# Fitting a minibinder to a STAS/SEC14 domain

How can a small helical protein cover exposed aromatic and aliphatic side chains while accommodating the polar groups among them? That is the problem posed by this site on a STAS/SEC14 domain-containing protein from Verrucomicrobiaceae. All structures and changes in binding described here come from computation, not measurement.

Target sequence: MSATLLDAADGIVTITINGRLSPEDLAAAHASAGAYLREWAGGSLLIHGEHFQGWTREGDWADLAFQTANDDLIRKMAIVGDTRWQDLVVIFTAKRMRPFPIEYFPIGQTDEALAWLKS

Starting binder, 93 residues: MDELERVLERLKKKGFDEKNLAHDPPIILLFALLIFFMRQKERFERRLARGDSEEIRRAIRRTERKIEFAEENIEKVIRILRRQRREDEEDDQ

Predicted structure:
């Protein structure tokens, strides 16, 4: 699976992205994360994208259901990933068009990402 | 919608190629957001016409900035993909 909910604890939902991300796998991981955000009445996201290799071309990439339903419940989003993907991934997350901050951290800076999410 | 057609014309002048770029997932998402915010602006404009308020005017300005960010980000993706294409051509030499 190209996107998997790995953990949900301490107000942080952790999703890992592996290989080429499909819109179906992203939607499923997002649905699981949304359930925790609703249960907690708010929370933060940590995205592990160390093994991200781009997007599939197939599928519905125009689906806005997750942000429509959940953006007001998200406090912060941190992404950990390869710097070669940073510009495209930050664009894909719609940074500055969402009501919460999004920051990108290079591989090896998970502790920095977690500290930023808790601040 | 005439506003979307004007955005498409500007982007084509900056290298947007509907045949090659319309299937790029960041581009697809950005156009979905662009259309979403254009519709949101239209809804706020209808509310403003029924009763002017500073709250509604602020919402329109925020939505306009999001539309601008979406267009700017599409331009950035175009530039990134063109740079990658040039780098691939140089590596083939």
């Amino acid at each position: 699976m190209s996107a998997t909910l790995l953990d949900a604890a301490d107000g942080i939902v952790t999703i890992t992205i592996n290989g080429r991300l499909s819109p179906e796998d992203l939607a499923a991981a997002h649905a699981s994360a949304g359930a925790y955000l609703r249960e907690w009445a708010g929370g933060s996201l940590l995205i592990h994208g160390e093994h991200f290799q781009g997007w599939t071309r197939e599928g519905d990439w125009a689906d806005l259901a997750f942000q429509t339903a959940n953006d007001d419940l998200i406090r912060k989003m941190a992404i950990v990933g390869d710097t070669r993907w940073q510009d495209l991934v930050v664009i894909f997350t719609a940074k500055r068009m969402r009501p919460f901050p999004i920051e990108y951290f290079p591989i090896g800076q998970t502790d920095e990402a977690l500290a930023w999410l808790k601040s | 919608m005439d506003e979307l057609e004007r955005v498409l014309e500007r982007l084509k002048k900056k290298g947007f190629d509907e045949k090659n770029l319309a299937h790029d997932p960041p581009i697809i998402l950005l156009f979905a957001l662009l259309i979403f915010f254009m519709r949101q602006k239209e809804r706020f404009e209808r509310r403003l016409a029924r009763g002017d308020s500073e709250e509604i005017r602020r919402a329109i300005r925020r939505t306009e900035r999001k539309i601008e960010f979406a267009e700017e980000n599409i331009e950035k993706v175009i530039r990134i993909l063109r740079r990658q294409r040039r780098e691939d051509e140089e590596d083939d030499q």

The binder meets the target through its helices 3 and 4. Each round alters the working design, the best so far, and is compared with it.

## The tryptophan loop and its neighbours

Is H23N+P26L+A70P likely to reinforce the interaction? No, it is predicted to undermine it severely. Binder Leu26 keeps proline's contact with target Trp55 and adds Leu88, while Asn23 only grazes target Arg57, as histidine did. However, binder Ala32 and Phe36 lose target Leu64. Proline at 70 may distort helix 4, though its effect is not isolated.

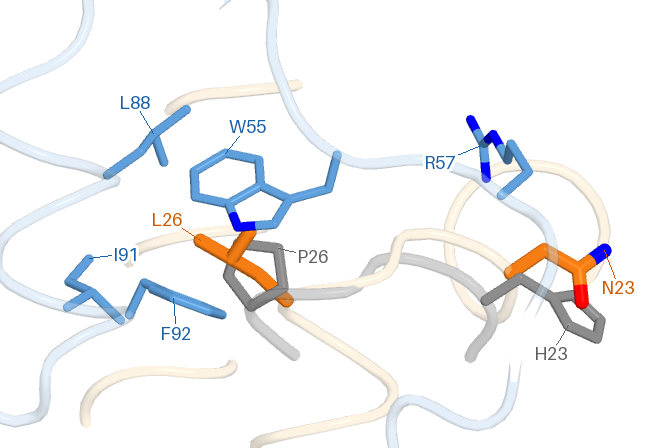
P26L and H23N near target Trp55, Arg57 and Leu88, with old side chains gray, new ones orange and target residues blue. The close-ups each come from a single predicted structure, whose polar contacts are dashed; the text goes by what most predictions agree on, which may be fewer bonds.

Is H23K+L29K+L33N favourable for binding? It is predicted to be neutral. Binder Lys29 keeps leucine's contact with target Phe92 and hydrogen-bonds to the Asp63 backbone. Binder Asn33 trades packing on target Leu64 for a hydrogen bond to Gln67, so polar gains may offset lost hydrophobic contact. Position 23 stays peripheral.

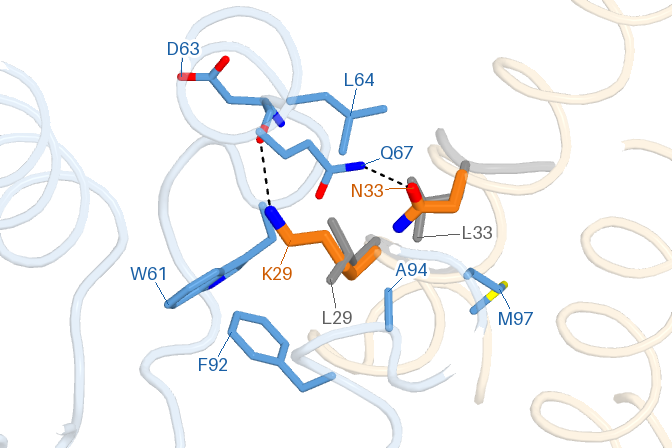
L29K and L33N beside target Asp63, Leu64, Gln67 and Phe92.

Does P26V+K66I push affinity up or down? Far down, in the prediction. Binder Val26 adds target Phe92 to its Trp55 contact, and Ile66 lies against target Met97 as lysine did. The damage appears elsewhere: binder Ala32, Leu33 and Phe36 all leave target Leu64.

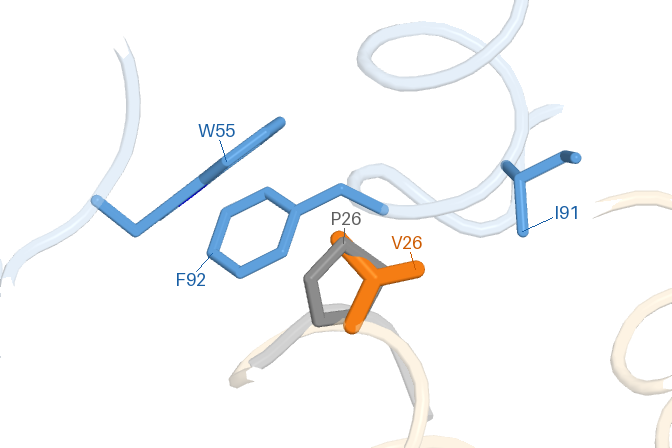
P26V beside target Trp55, Ile91 and Phe92.

Should P25V+K66M strengthen the interaction? No, a large loss is predicted, and the binder has no reliable placement. Binder Pro25 normally rests against target Trp55 and Trp61, and Lys66 against Met97. Proline's ring suits aromatic faces, but either substitution could be responsible.

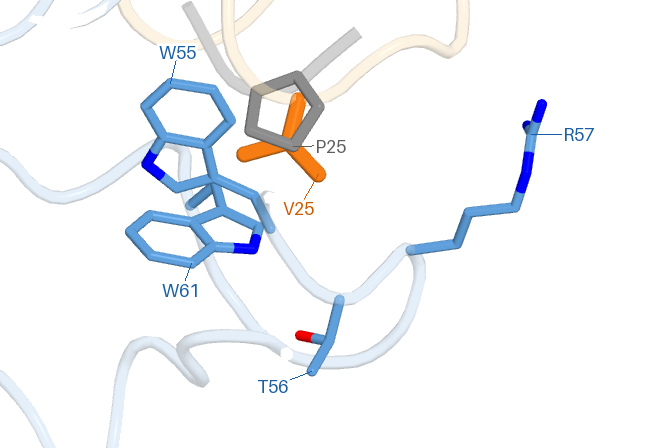
P25V at the target loop bearing Trp55, Arg57 and Trp61.

## Around Ile91 and Phe92

Would F37N+N73W be a favourable change? No, it is computed to be strongly unfavourable. Where asparagine met only target Ile91, binder Trp73 also reaches Val90 and Arg96, but binder Phe69 loses target Met97. Position 37 skims Met97 before and after. The bulky indole may displace its neighbours.

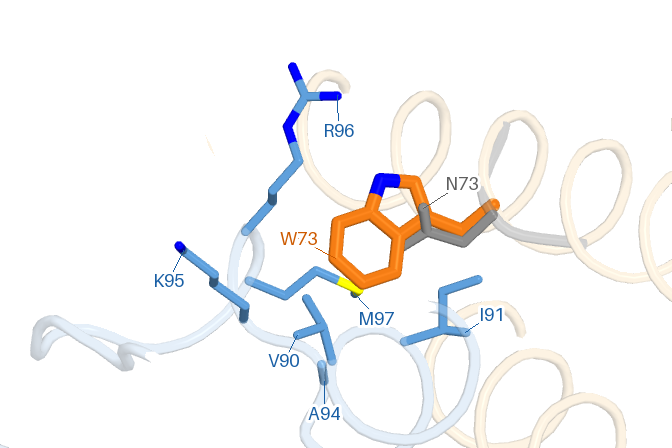
N73W among target Val90, Ile91, Arg96 and Met97.

Which way does K12R+P26V+E64K move affinity? Up, by prediction, and this becomes the working design. Binder Val26 again spans target Trp55 and Phe92, a plausible fit for a compact hydrophobic group, and this time the Leu64 contacts survive. Binder positions 12 and 64 make no lasting target contact, but may act through charge or folding, so valine cannot take sole credit.

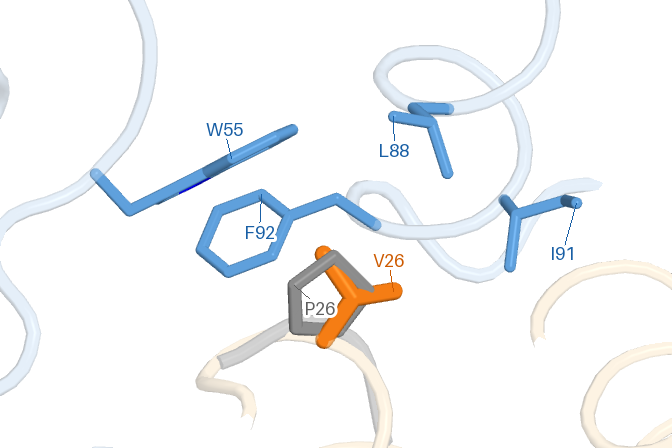
P26V near target Trp55, Leu88 and Phe92.

Is V26E+L29M+E72R likely to reinforce binding? No, it is expected to weaken it greatly. Binder position 26 still meets target Trp55 and Phe92, position 29 still meets Phe92, and position 72 remains unengaged. The contacts do not explain the loss, though burying a carboxylate between aromatic rings could be costly.

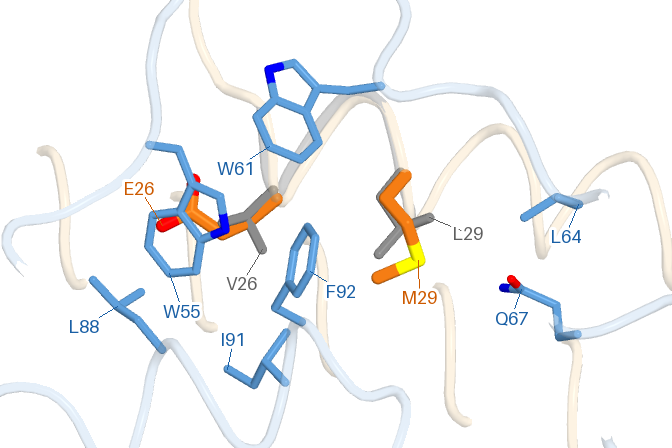
V26E and L29M near target Trp55, Leu64 and Phe92.

## Around Leu64 and Met97

Does A32V+F69W favour binding? No, the prediction is unfavourable. Binder Val32 keeps target Ala62 but exchanges Leu64 for Ala65 and Phe66, and binder Leu33 and Phe36 also lose Leu64. Binder Trp69 adds target Ala94 to Arg96 and Met97. The extra bulk seems to change how helix 3 sits.

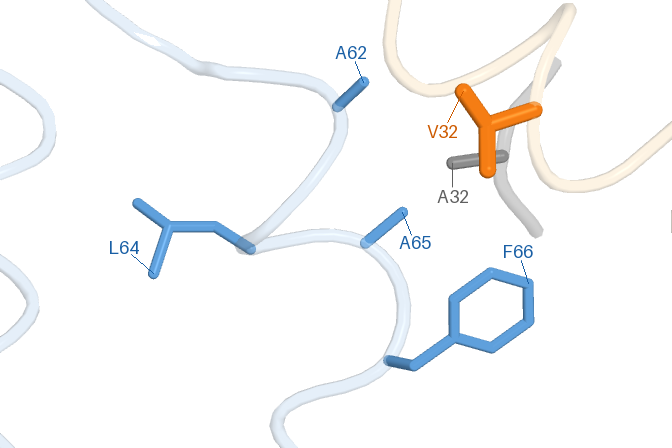
A32V beside target Ala62, Leu64, Ala65 and Phe66.

Does L29K+L33N raise or lower affinity? Neither, the modelling suggests. Binder Lys29 now touches target Leu64 as well as Phe92, while Asn33 retains Leu64 and hydrogen-bonds to Gln67. These positions appear to tolerate polar groups, with lysine's hydrocarbon stem standing in for leucine.

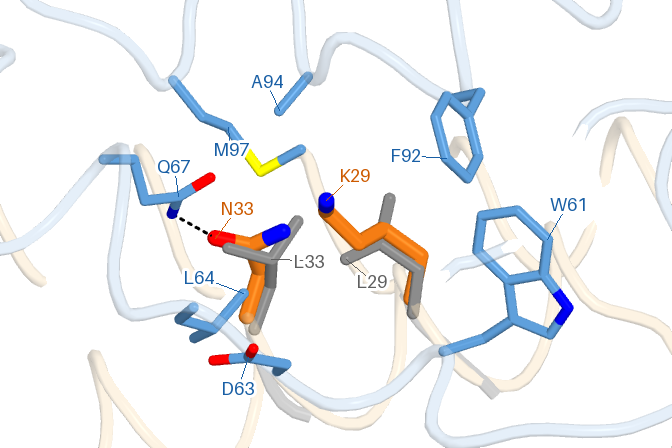
L29K and L33N near target Leu64, Gln67 and Phe92.

Is A32Q+V77I likely to strengthen the interaction? No, predicted binding falls sharply. Binder Ile77 covers target Leu88 and Ile91 just as valine did, but Gln32 keeps only Ala62. Binder Phe36 loses target Leu64, and binder Phe37 and Lys66 lose Met97. As with valine, position 32 may lack room for a larger side chain.

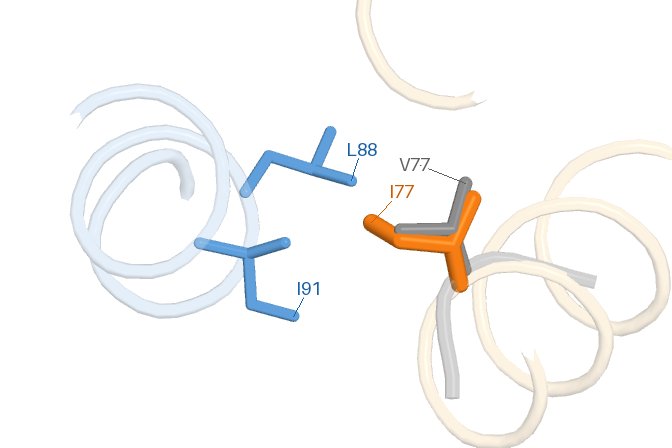
V77I against target Leu88 and Ile91.

Is N20K+L30M+F37I a favourable change? It is computed to be neither helpful nor harmful. Binder Met30 extends from target Ile91 to Ala94, and position 20 stays off the interface. Binder Ile37 has less hold on target Met97 than phenylalanine had, but binder Leu33 and Ala70 move against it, perhaps compensating.

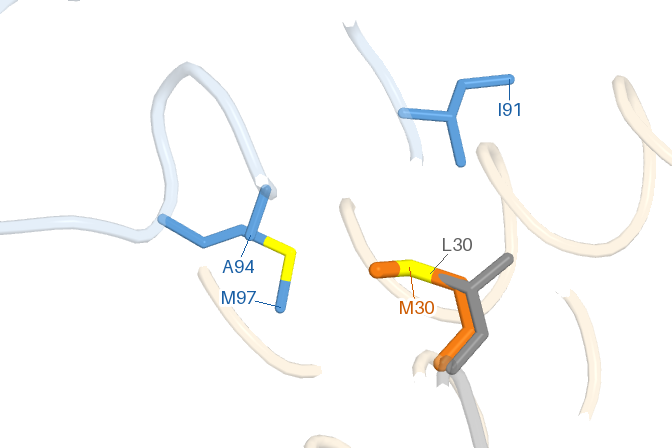
L30M beside target Ile91, Ala94 and Met97.

Does L29M+A70K+E72D send affinity up or down? Down, as modelled. Binder Met29 adds target Ala65 to Phe92, Lys70 presses on target Met97 where alanine only brushed it, and position 72 remains unengaged. Binder Ala32, Leu33 and Phe36 all lose target Leu64, which the new contacts apparently cannot offset.

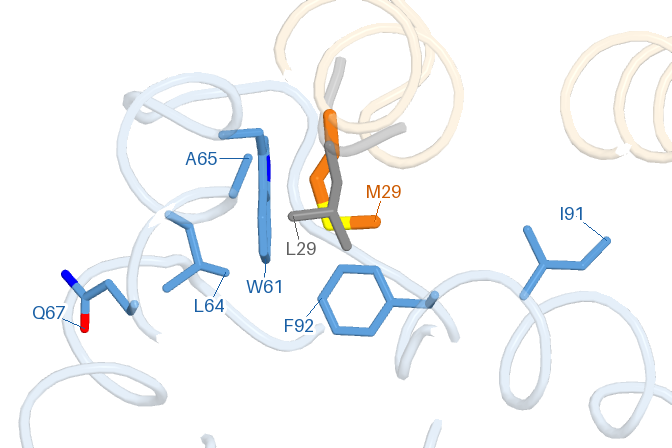
L29M near target Leu64, Ala65 and Phe92.

## Across both binding helices

Should K66I+N73S reinforce the interaction? No, a large decline is predicted. Binder Ile66 preserves the contact with target Met97, but Ser73 scarcely reaches Ile91, probably because it is shorter than asparagine. Binder Ala32 and Phe36 also lose target Leu64, and Phe37 loses Met97.

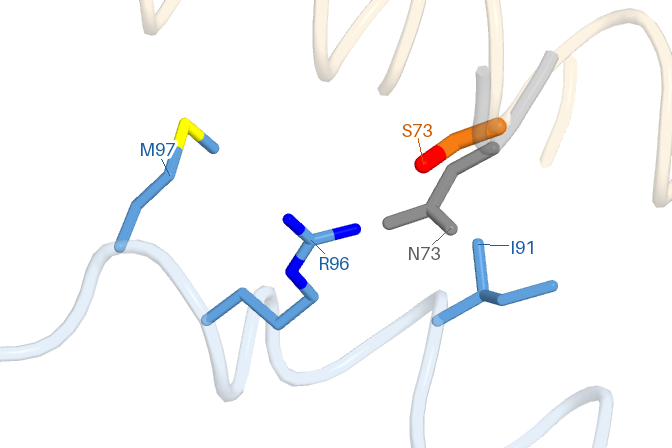
N73S near target Ile91, Arg96 and Met97.

Would L29K+F69I be favourable? Yes, binding is predicted to improve, and this becomes the working design. Binder Lys29 keeps target Phe92, adds Leu64 and hydrogen-bonds to the Phe92 backbone. Binder Ile69 retains target Arg96 and Met97, while binder Glu72 gains a salt bridge to Arg96. The smaller isoleucine may make room for that pairing, but neither substitution is tested alone.

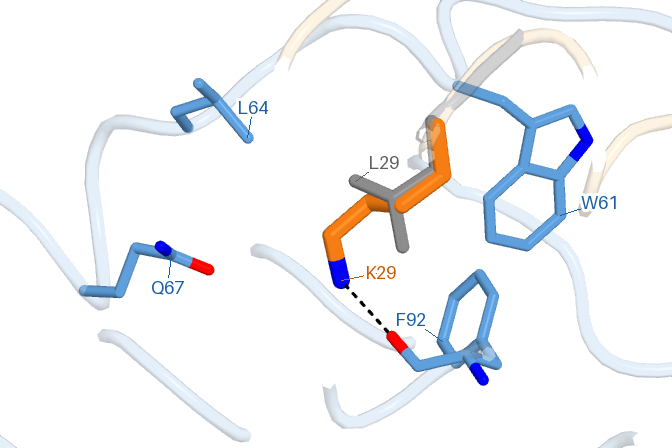
L29K among target Trp61, Leu64, Gln67 and Phe92.

Which way does L33N+K66I push affinity? In neither direction, the prediction suggests. Binder Asn33 keeps target Leu64, adds Met97 and hydrogen-bonds to Gln67, while Ile66 stays on Met97. The binder's Lys29 hydrogen bond and Glu72 salt bridge disappear, so gains and losses may cancel. Isoleucine at 66 is evidently tolerable in some settings.

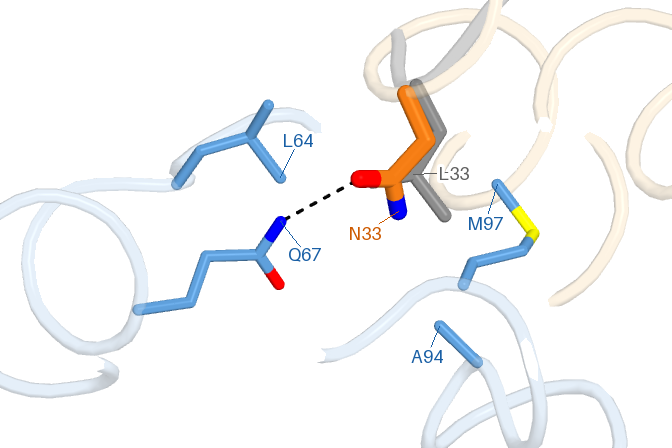
L33N near target Leu64, Gln67 and Met97.

Is P25L+K29I+I69Y likely to reinforce binding? No, the predicted loss is severe, with no dependable binding geometry. The substitutions remove binder Pro25 from target Trp55, Arg57 and Trp61, take away the amine that bonds to target Phe92, and enlarge the side chain beside target Arg96. Both designs lacking Pro25 lose their placement, which implicates it without proving the point.

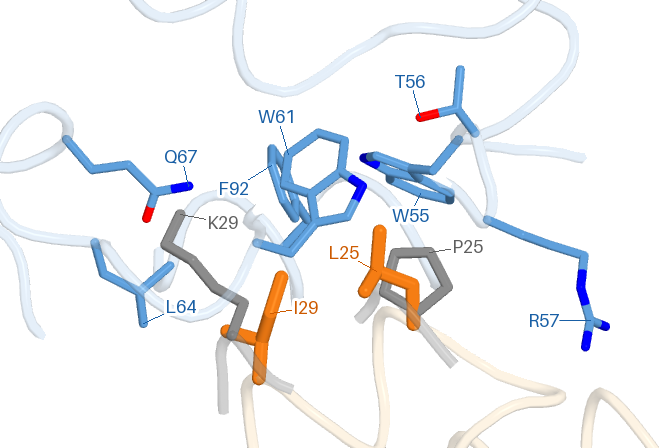
K29I and P25L near target Trp55, Trp61, Leu64 and Phe92.

## What this target wants

The best design carries K12R+P26V+L29K+E64K+F69I and is predicted, with a confidently modelled interface, to bind better than the start.

Final sequence: MDELERVLERLRKKGFDEKNLAHDPVIIKLFALLIFFMRQKERFERRLARGDSEEIRRAIRRTKRKIEIAEENIEKVIRILRRQRREDEEDDQ

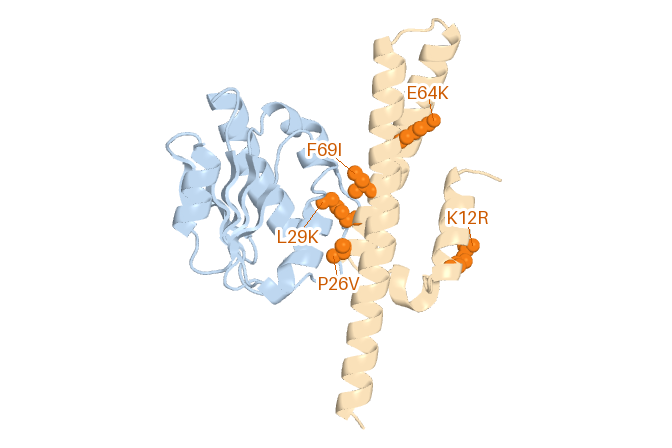
The final complex, with the target pale blue, the binder pale orange and side chains that differ from the start as orange spheres.

On binder helix 3, the predictions favour proline at 25 against the target's tryptophans, valine at 26 between Trp55 and Phe92, and lysine at 29, which offers both packing and a hydrogen bond. They favour small alanine at 32 and phenylalanine at 36 on target Leu64: every design that loses the Phe36 contact fares worse. Binder position 33 accepts leucine or asparagine, and 30 accepts leucine or methionine.

On helix 4, they favour isoleucine at 69 against target Arg96 and Met97, glutamate at 72 to pair with Arg96, and mid-sized asparagine at 73 on Ile91. Binder Val77 and Ile80 supply hydrophobic cover for target Leu88.

Since substitutions always come in groups, the warnings are tentative. The predictions argue against replacing Pro25, putting an acid at 26, enlarging 32, placing proline at 70, or making 73 much larger or smaller. New contacts appear to be worth little when they cost the binder its hold on Leu64.